A nanobody against a bacterial nucleotidyltransferase domain protein

A tryptophan on a beta strand marked this site, with a helix nearby presenting a tyrosine and a leucine among charged residues. The target was a bacterial polymerase beta nucleotidyltransferase domain-containing protein, and the binder was a nanobody. No experiment stands behind these structures or binding outcomes; all are computed predictions.

Target sequence: MDKDIQSYIFIKKLKSLSFVKAIWLFGSRARGDNDERSDIDIAIICPNITDQEWLEVMDIIENADTLLKIDCVRFESTKISSELYENILKEKKIIYVKNKP

Starting nanobody: DVQLVESGGGLVQPGGSLRLSCAASGFTFSNYDMGWFRQAPGKEREFIGGIPAGVDVTYYAVSVKGRFTISRDNSKNTLYLQMNSLRPEDTAVYYCAAFPARYYDDDPPAEYWGQGTLVTVSS

Predicted starting complex, target first:
């Protein structure tokens, strides 16, 4: 069983950002076909933020408490492909939802 | 018993409009991410857009952005696709699909698919 994604300090830091509405896991770790060396693929739900606010997210990712590659996607970005969007919707696991019991 | 039933397809002239509906039953609609797909004859299924549960965000494929609008009404358990400025290349069977909300430590239930509604854009 992989290290619990919830235990990473960078995940806790992302949850502390007021503009982050949700964090979704996708890719092999969400599907369950990953190994310990697999990338960490996450999508950040953060509608109507500035580019400066997004830089706060990227700073957290750049200084994360892991040597694994983190693929961090701004979900509302028009730059992600239709295929990636579809895969996220089909396979995502919800790590965090702001103000959800 | 889960059902997704598409309706509103038909024959329309180029430049015309259609509104598709997808009526859902047998599951908690507001907890599902919803998507629209289409499949033209002899082609692979194409994802055209989606609207996740619980967030106010929609996605559109480049081929339809600016022409199609996705909305949902959780009180009516219904997903909508408004199609404007239709082109012959939009001719396809249109499907809705529902993807469950999957929390990190839960086993997910199955995704669900409708049977499709045919849209033909022809002069």
């Amino acid at each position: 069983m992989d290290k619990d994604i919830q235990s990473y300090i960078f995940i806790k830091k992302l949850k502390s950002l007021s503009f982050v509405k949700a964090i979704w896991l996708f890719g092999s770790r969400a599907r369950g076909d990953n190994d310990e060396r697999s990338d960490i693929d996450i999508a950040i739900i953060c509608p109507n933020i500035t580019d400066q606010e997004w830089l706060e997210v990227m700073d957290i990712i750049e200084n994360a408490d892991t040597l694994l590659k983190i693929d961090c996607v701004r979900f509302e970005s028009t730059k992600i492909s239709s295929e990636l969007y579809e895969n996220i919707l089909k396979e995502k696991k919800i790590i965090y939802v702001k103000n959800k019991p | 018993d889960v059902q997704l039933v598409e309706s509103g397809g038909g024959l329309v002239q180029p430049g015309g409009s259609l509104r598709l509906s997808c009526a859902a039953s047998g599951f908690t609609f507001s907890n599902y991410d919803m998507g629209w797909f289409r499949q033209a004859p002899g082609k692979e299924r194409e994802f055209i857009g989606g609207i996740p549960a619980g967030v106010d965000v929609t996605y559109y494929a480049v081929s339809v952005k600016g022409r199609f609008t996705i909305s949902r009404d959780n009180s009516k358990n219904t997903l909508y696709l408004q199609m404007n400025s239709l082109r012959p290349e939009d001719t396809a069977v249109y499907y809705c699909a529902a993807f469950p909300a999957r929390y990190y430590d839960d086993d997910p239930p199955a995704e669900y698919w409708g049977q499709g509604t045919l849209v033909t854009v022809s002069s």

Numbering runs sequentially along each chain, without an antibody scheme. At the start, the binder's framework residue Phe47 lay against target Tyr85, Glu86 and Leu89, and Asp33 in CDR1 formed a salt bridge with target Lys92. CDR2 covered target Trp24 and Phe75, while CDR3 paired backbone to backbone with target Ile94. Each trial was built on the best design so far, the parent, and compared with it.

In trial 1, Arg102Asp rendered the nanobody a weaker predicted binder. The CDR3 arginine had hydrogen-bonded to the backbone of target Lys90, leaned on Lys93 and paired its main chain with Ile94. The variant could not be placed reliably. Aspartate is short and cannot donate a side-chain hydrogen bond, which may explain the loss.

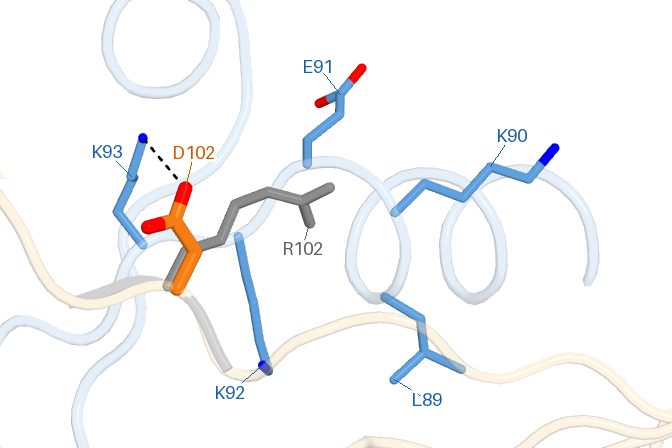
Arg102Asp near target Lys90 and Lys93, with the old side chain gray, the new one orange and target residues blue. Only one of the repeated predictions is pictured each time, with dashes for its possible hydrogen bonds; the discussion ignores those that don't recur across predictions.

In trial 2, the Pro52Glu and Tyr59Val variant had a stronger predicted bond with the target and became the parent. In CDR2, Pro52 had rested on target Trp24 and Phe75; glutamate kept Trp24, packed against and hydrogen-bonded to Tyr85, and formed a salt bridge with Lys92. Val59 gave up the tyrosine's contacts with target Ser82 and settled against Ser77, Ile80 and Tyr85, while binder Lys65 reached the backbone of target Thr78. The charge pair, the compact valine or both could have helped.

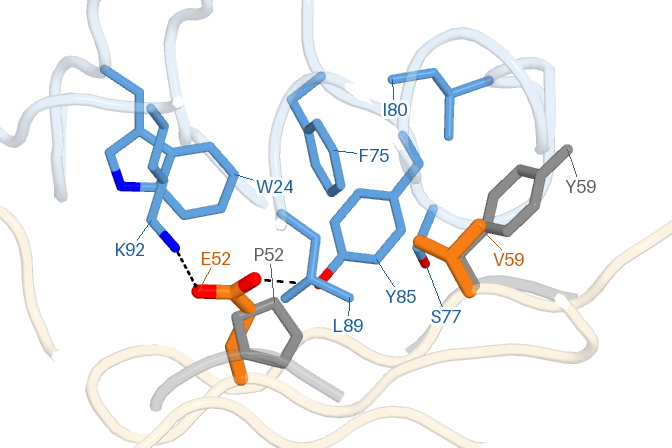
Pro52Glu and Tyr59Val among target Trp24, Ser77, Ile80, Tyr85 and Lys92.

Introducing Gly54Val and Ala101Val in trial 3 raised the predicted affinity, and both were carried forward. Gly54 in CDR2 had made no lasting contact, whereas valine covered target Ile94 and Val97. Position 101 in CDR3 only grazed Ile94 before and after. Binder Glu52 also resettled against target Leu89 and Lys92, now bonding to Tyr85 through its backbone. The hydrophobic packing at 54 seemed the likelier cause, though neither swap was tested alone.

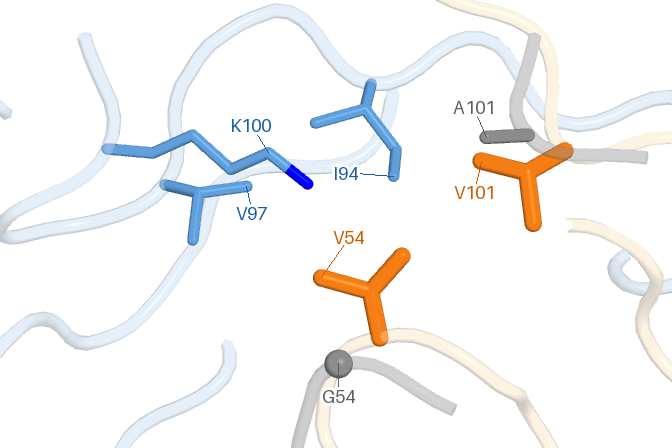
Gly54Val and Ala101Val beside target Ile94, Val97 and Lys100.

In trial 4, Pro100Leu made the nanobody a more potent binder in the prediction, and the swap was kept. Neither residue at this CDR3 position held a contact with the target, so the effect was presumably indirect. Binder Arg102 gained a hydrogen bond to the backbone of target Glu91, and binder Tyr104 gained packing and a hydrogen bond with target Asp4. Removing the proline may have let the loop settle better.

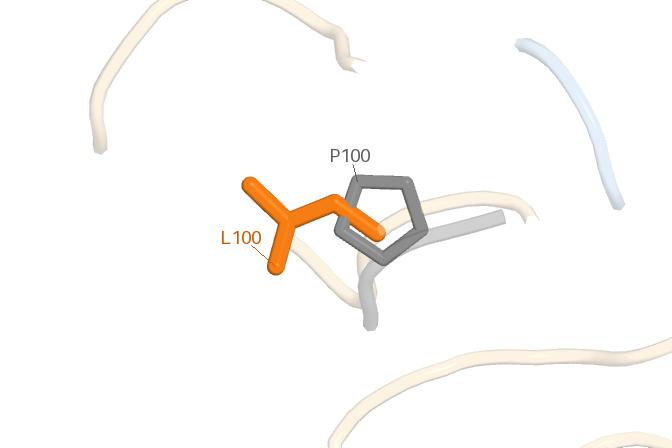
Pro100Leu, with no target residue close enough to be drawn.

In the Arg102Trp variant of trial 5, the modelled bond was far weaker than in the parent. The arginine had been hydrogen-bonding to the backbone of target Ala30 and Glu91 and lying along Lys93 despite their like charges. With tryptophan, no dependable binding mode emerged. A rigid ring probably could not substitute for a flexible arm tipped with hydrogen-bond donors.

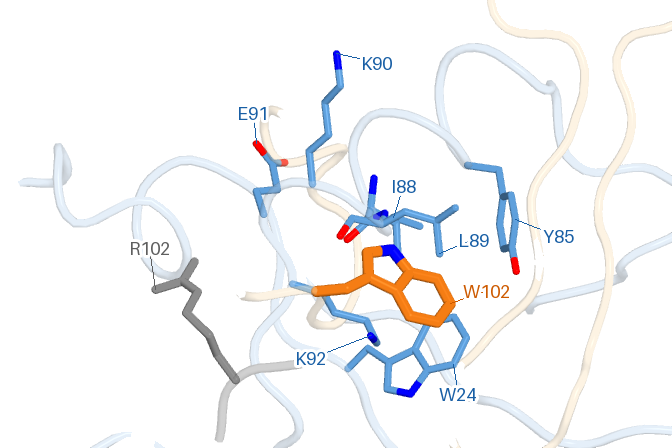
Arg102Trp laid onto the earlier design's pose, near target Trp24, Leu89, Glu91 and Lys92.

Introducing Val59Tyr and Val101Glu in trial 6 lowered the predicted affinity sharply. The restored tyrosine left the valine's patch for target Trp24, Phe75 and Glu76, and the nanobody shifted. Binder Glu52 lost target Trp24, and binder Asp33 lost Leu89. Glu101 lay on target Ile94, as the parent's valine by now did, but brought a charge to that nonpolar surface. Either swap could have been responsible.

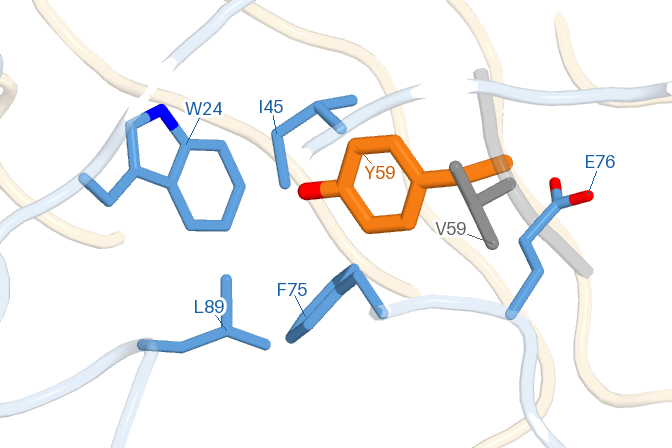
Val59Tyr near target Trp24, Phe75 and Glu76, with the old binder laid onto the new pose.

In trial 7, Gly50Phe with Arg102Glu left the binder far less potent in the prediction. Gly50 in CDR2 had just skimmed target Tyr85 and Leu89, where a phenyl ring may not have fitted. Glutamate at 102 could not donate the arginine's hydrogen bonds to the target backbone. With no trustworthy structure for the variant, both explanations remained guesses.

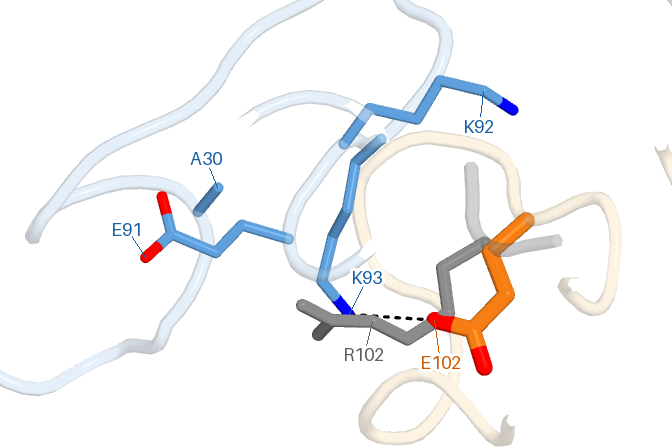
Arg102Glu beside target Ala30, Glu91, Lys92 and Lys93.

In trial 8, the Tyr103Val variant was predicted to hold the target more weakly than the parent did. This CDR3 tyrosine had rested on target Ile94, while the shorter valine only brushed Ile94 and Lys100. Its neighbour Tyr104 also let go of target Asp4 and Ile5. The longer side chain may have both covered Ile94 and steadied the loop.

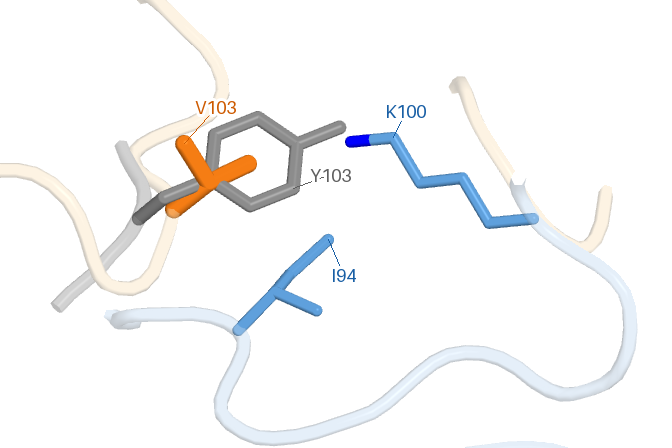
Tyr103Val beside target Ile94 and Lys100.

Introducing Val59Tyr and Tyr104Ser in trial 9 lowered the computed affinity. Tyr104 had lain across target Asp4, Ile5 and Gln6 and paired with the Ile94 backbone; serine made only a glancing contact with Lys93. Tyr59 again moved to target Trp24, Phe75 and Glu76, the pose shifted, and binder Glu52 lost its salt bridge. The recurring shift cast suspicion on the tyrosine without isolating it.

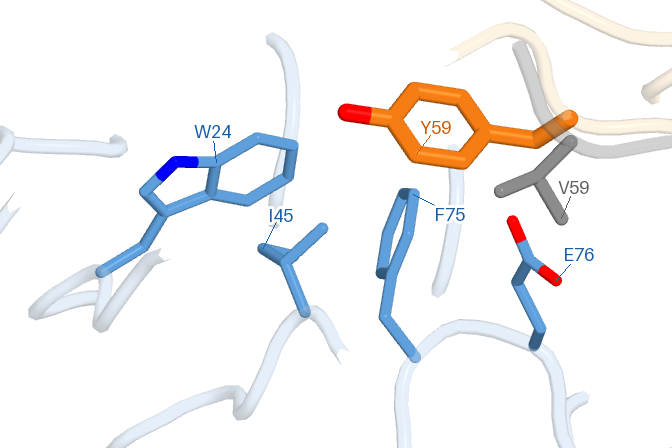
Val59Tyr near target Trp24, Ile45, Phe75 and Glu76, with the old binder laid onto the new pose.

In trial 10, Ile51Tyr and Glu52Asp rendered the nanobody a much poorer predicted binder. Position 51 in CDR2 stayed at the margin of target Tyr85. Asp52 kept target Trp24 and the Lys92 salt bridge, but lost the packing on Leu89 and Lys92 and the backbone bond to Tyr85. Binder Phe47 also came off Leu89. Glutamate's extra length may have mattered, although the bulk at 51 could equally have disturbed the loop.

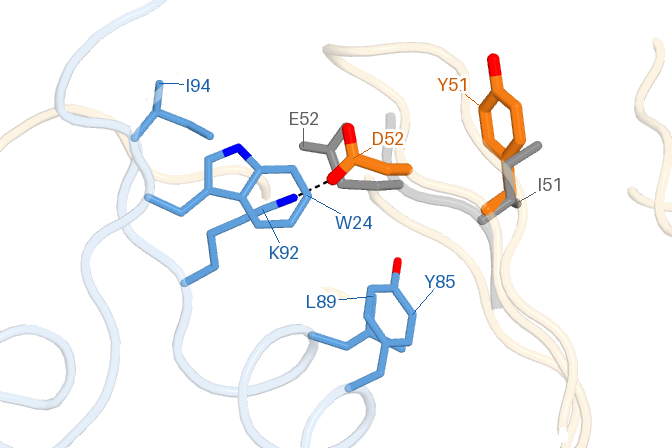
Ile51Tyr and Glu52Asp among target Trp24, Tyr85, Leu89 and Lys92.

In the Asp33Met and Tyr103Met variant of trial 11, the predicted bond was far weaker than in the parent. Asp33 had touched target Leu89 and paired with Lys92, and Tyr103 had covered Ile94. The variant found no convincing position on the target. Methionine cannot form that salt bridge, a plausible cause that could not be separated from the swap at 103.

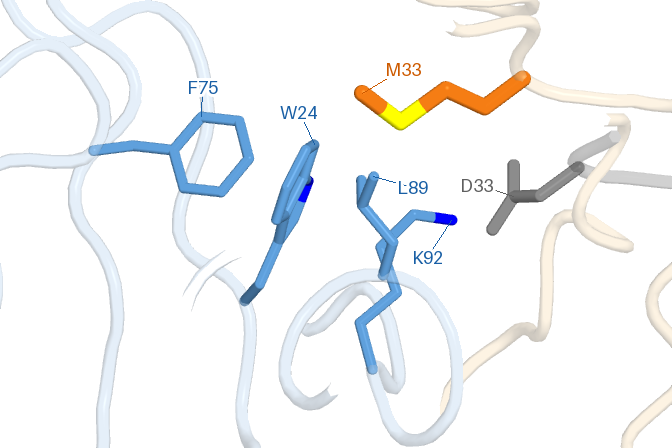
Asp33Met near target Trp24, Phe75, Leu89 and Lys92.

Introducing Asp106Tyr in trial 12 kept the predicted affinity about level, and the parent stayed. The CDR3 aspartate had hardly reached target Lys93, and tyrosine found no stable partner. Binder Asp105 gained a salt bridge with Lys93 and binder Val55 met target Lys21, while Tyr104 lost target Asp4 and Ile5. These changes may have cancelled out.

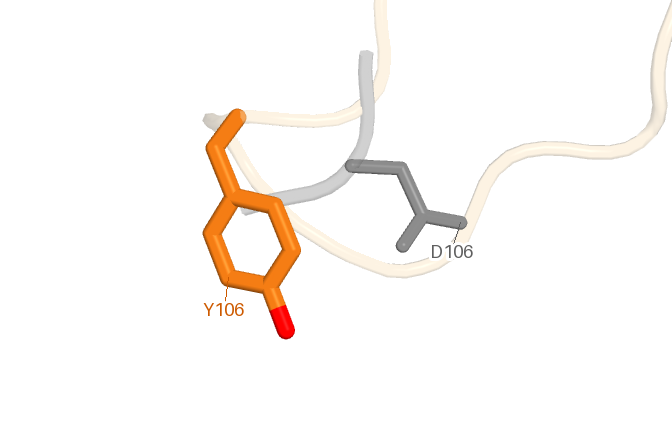
Asp106Tyr, with no target residue near enough to be drawn.

In trial 13, Val57Tyr with Arg102Met made the binder far less potent as modelled. Val57 in CDR2 had sat against target Phe75, with its backbone bonded to Tyr85. The variant's placement was too uncertain to read new contacts. Methionine has much of arginine's length but lacks its charge and donors, which again suggested that the tip mattered, though crowding at 57 was also possible.

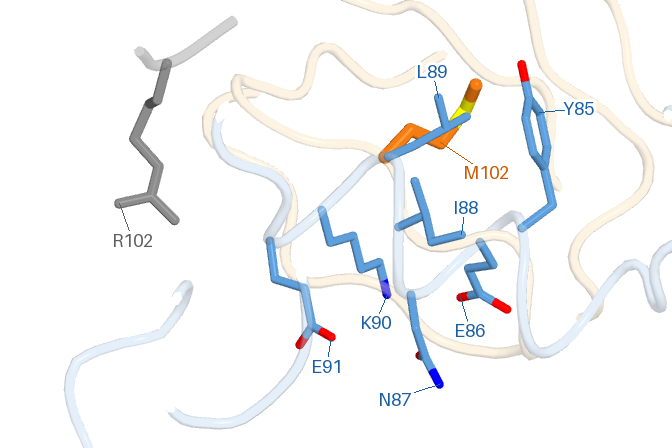
Arg102Met laid onto the earlier design's pose, beside target residues Tyr85 through Glu91.

In trial 14, the Arg102Ser and Asp105Phe variant had a far weaker computed bond than the parent. Ser102 kept the main-chain pairing with target Ile94 and hydrogen-bonded to Lys93, but no longer reached Ala30 or Glu91. Position 105 traded a faint contact with Lys93 for packing on target Asp4, which binder Tyr104 stopped covering. Backbone pairing at 102 was apparently not enough to offset these changes.

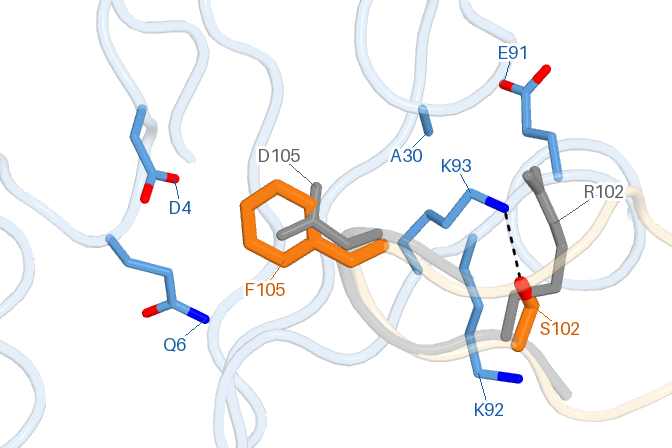
Arg102Ser and Asp105Phe among target Asp4, Ala30, Glu91 and Lys93.

Introducing Tyr103Arg and Tyr104Leu in trial 15 left the expected affinity about the same, so neither was adopted. Arg103 only skirted target Lys93, Ile94 and Val97. Leu104 lost the hydrogen bonds to Asp4 and Ile94 but nestled against target Gln6, Leu25, Lys93 and Ile95. That new packing may have compensated, and neither tyrosine appeared indispensable.

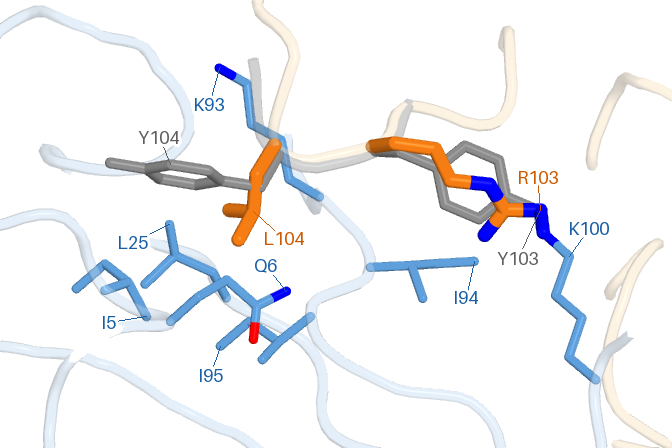
Tyr103Arg and Tyr104Leu among target Gln6, Leu25, Lys93, Ile94 and Ile95.

In trial 16, Val101Phe and Arg102Val rendered the nanobody a far weaker predicted binder. Phe101 still lay on target Ile94, and Val102 kept Lys93 and the backbone pairing, but the bonds to Ala30 and Glu91 were gone. Binder Val54 lost target Ile94 and Val97, and Glu52 lost its salt bridge. Besides the missing arginine, the phenyl ring may have pushed CDR2 away from Ile94.

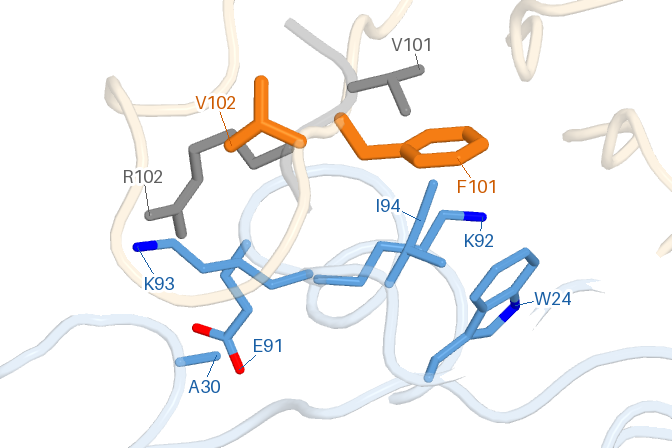
Val101Phe and Arg102Val among target Ala30, Glu91, Lys93 and Ile94.

In the Gly50Leu and Ile51Pro variant of trial 17, the modelled bond was much weaker than in the parent. Both original residues had lightly touched target Tyr85 and Leu89; leucine now pressed on Leu89, and proline held no contact. The nanobody shifted, gaining a salt bridge from its Arg45 to target Glu86 but breaking the one from Glu52 to Lys92. Bulk at 50 or a constrained backbone at 51 could have forced the move.

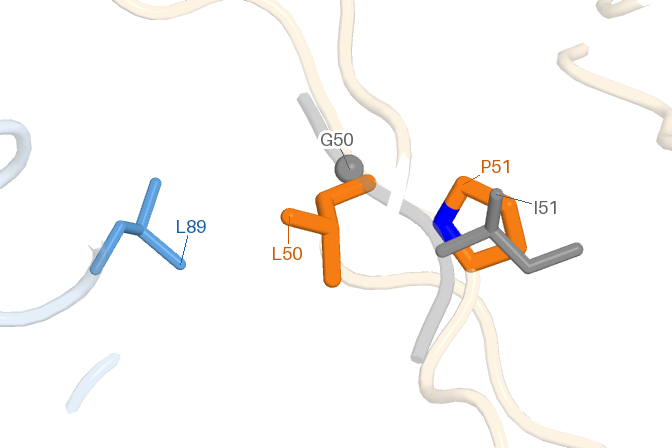
Gly50Leu and Ile51Pro near target Leu89, with the old binder laid onto the new pose.

Introducing Asp33Glu and Asp105Pro in trial 18 lowered the predicted affinity. Glu33 preserved both the packing on target Leu89 and the Lys92 salt bridge, and the Pro105 backbone gained a hydrogen bond to Lys93. Packing grew elsewhere, but binder Val101 slipped off target Ile94 and Arg102 lost its bond to Ala30. These mixed changes did not clearly explain the result.

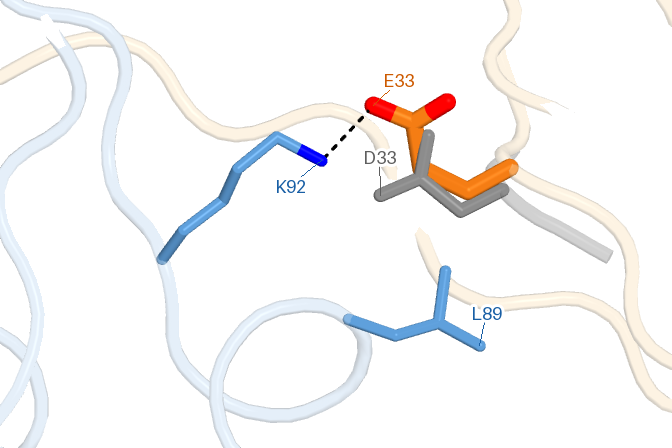
Asp33Glu beside target Leu89 and Lys92.

In trial 19, Val57Ile with Val59Tyr made the binder less potent in the prediction. Ile57 lost the valine's hold on target Phe75 and Tyr85, making only slight contacts nearby, while Tyr59 left Ser77, Ile80 and Tyr85 for Phe75. As in the other Val59Tyr trials, binder Asp33 came off target Leu89 and binder Phe47 came off Glu86, suggesting that the ring fitted this parent poorly.

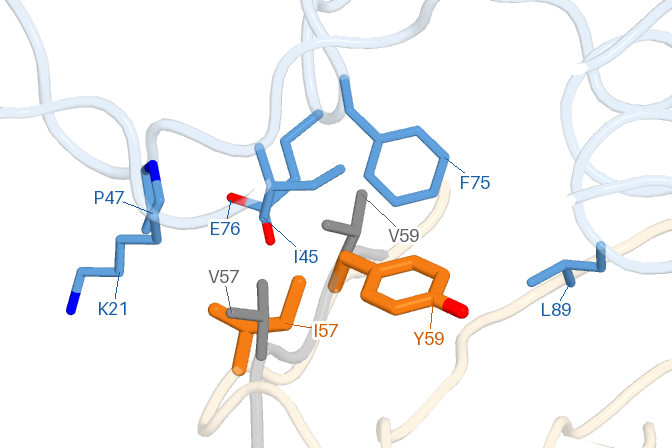
Val57Ile and Val59Tyr near target Pro47, Phe75 and Glu76, with the old binder laid onto the new pose.

The best design was the one from trial 4, carrying Pro52Glu, Gly54Val, Tyr59Val, Pro100Leu and Ala101Val. It was predicted to bind far better than the start, with a confidently modelled interface.

Final nanobody: DVQLVESGGGLVQPGGSLRLSCAASGFTFSNYDMGWFRQAPGKEREFIGGIEAVVDVTVYAVSVKGRFTISRDNSKNTLYLQMNSLRPEDTAVYYCAAFLVRYYDDDPPAEYWGQGTLVTVSS

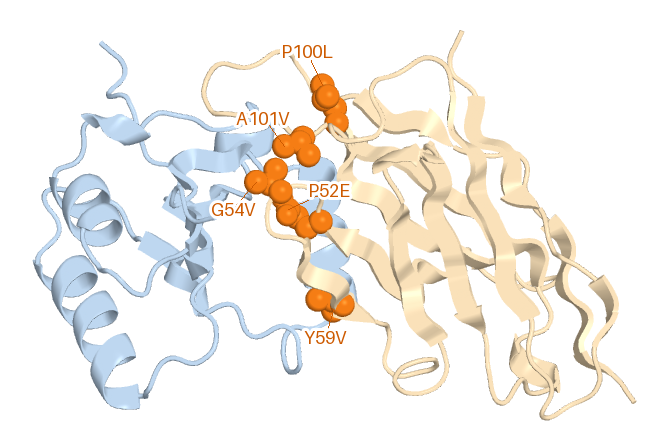
The final complex, with the target pale blue, the binder pale orange and side chains that differ from the start as orange spheres.

Taken together, the predictions favored a CDR3 paired with the target strand at Ile94, with binder Arg102 reaching the backbone of target Ala30 and Glu91. Every variant lacking that arginine fared worse, including both single swaps. They also favored acidic residues around target Lys92, namely binder Asp33 and Glu52, and compact valines at binder positions 54, 57 and 59, facing target Ile94 and Val97, Phe75, and Ile80 and Tyr85 respectively. The evidence for those acids and valines came from paired swaps.

In the binder's CDR3, leucine was preferred to proline at 100 and tyrosine to valine at 103, while Tyr106, or Arg103 together with Leu104, was tolerated. Binder Phe37, Phe47 and Phe99 covered the target helix but were never varied. The predictions argued most clearly against replacing Arg102 and, more tentatively, against bulk at binder positions 50, 51, 57 and 59, a charged or aromatic residue at 101, and any change in the length or charge of the acids that met target Lys92.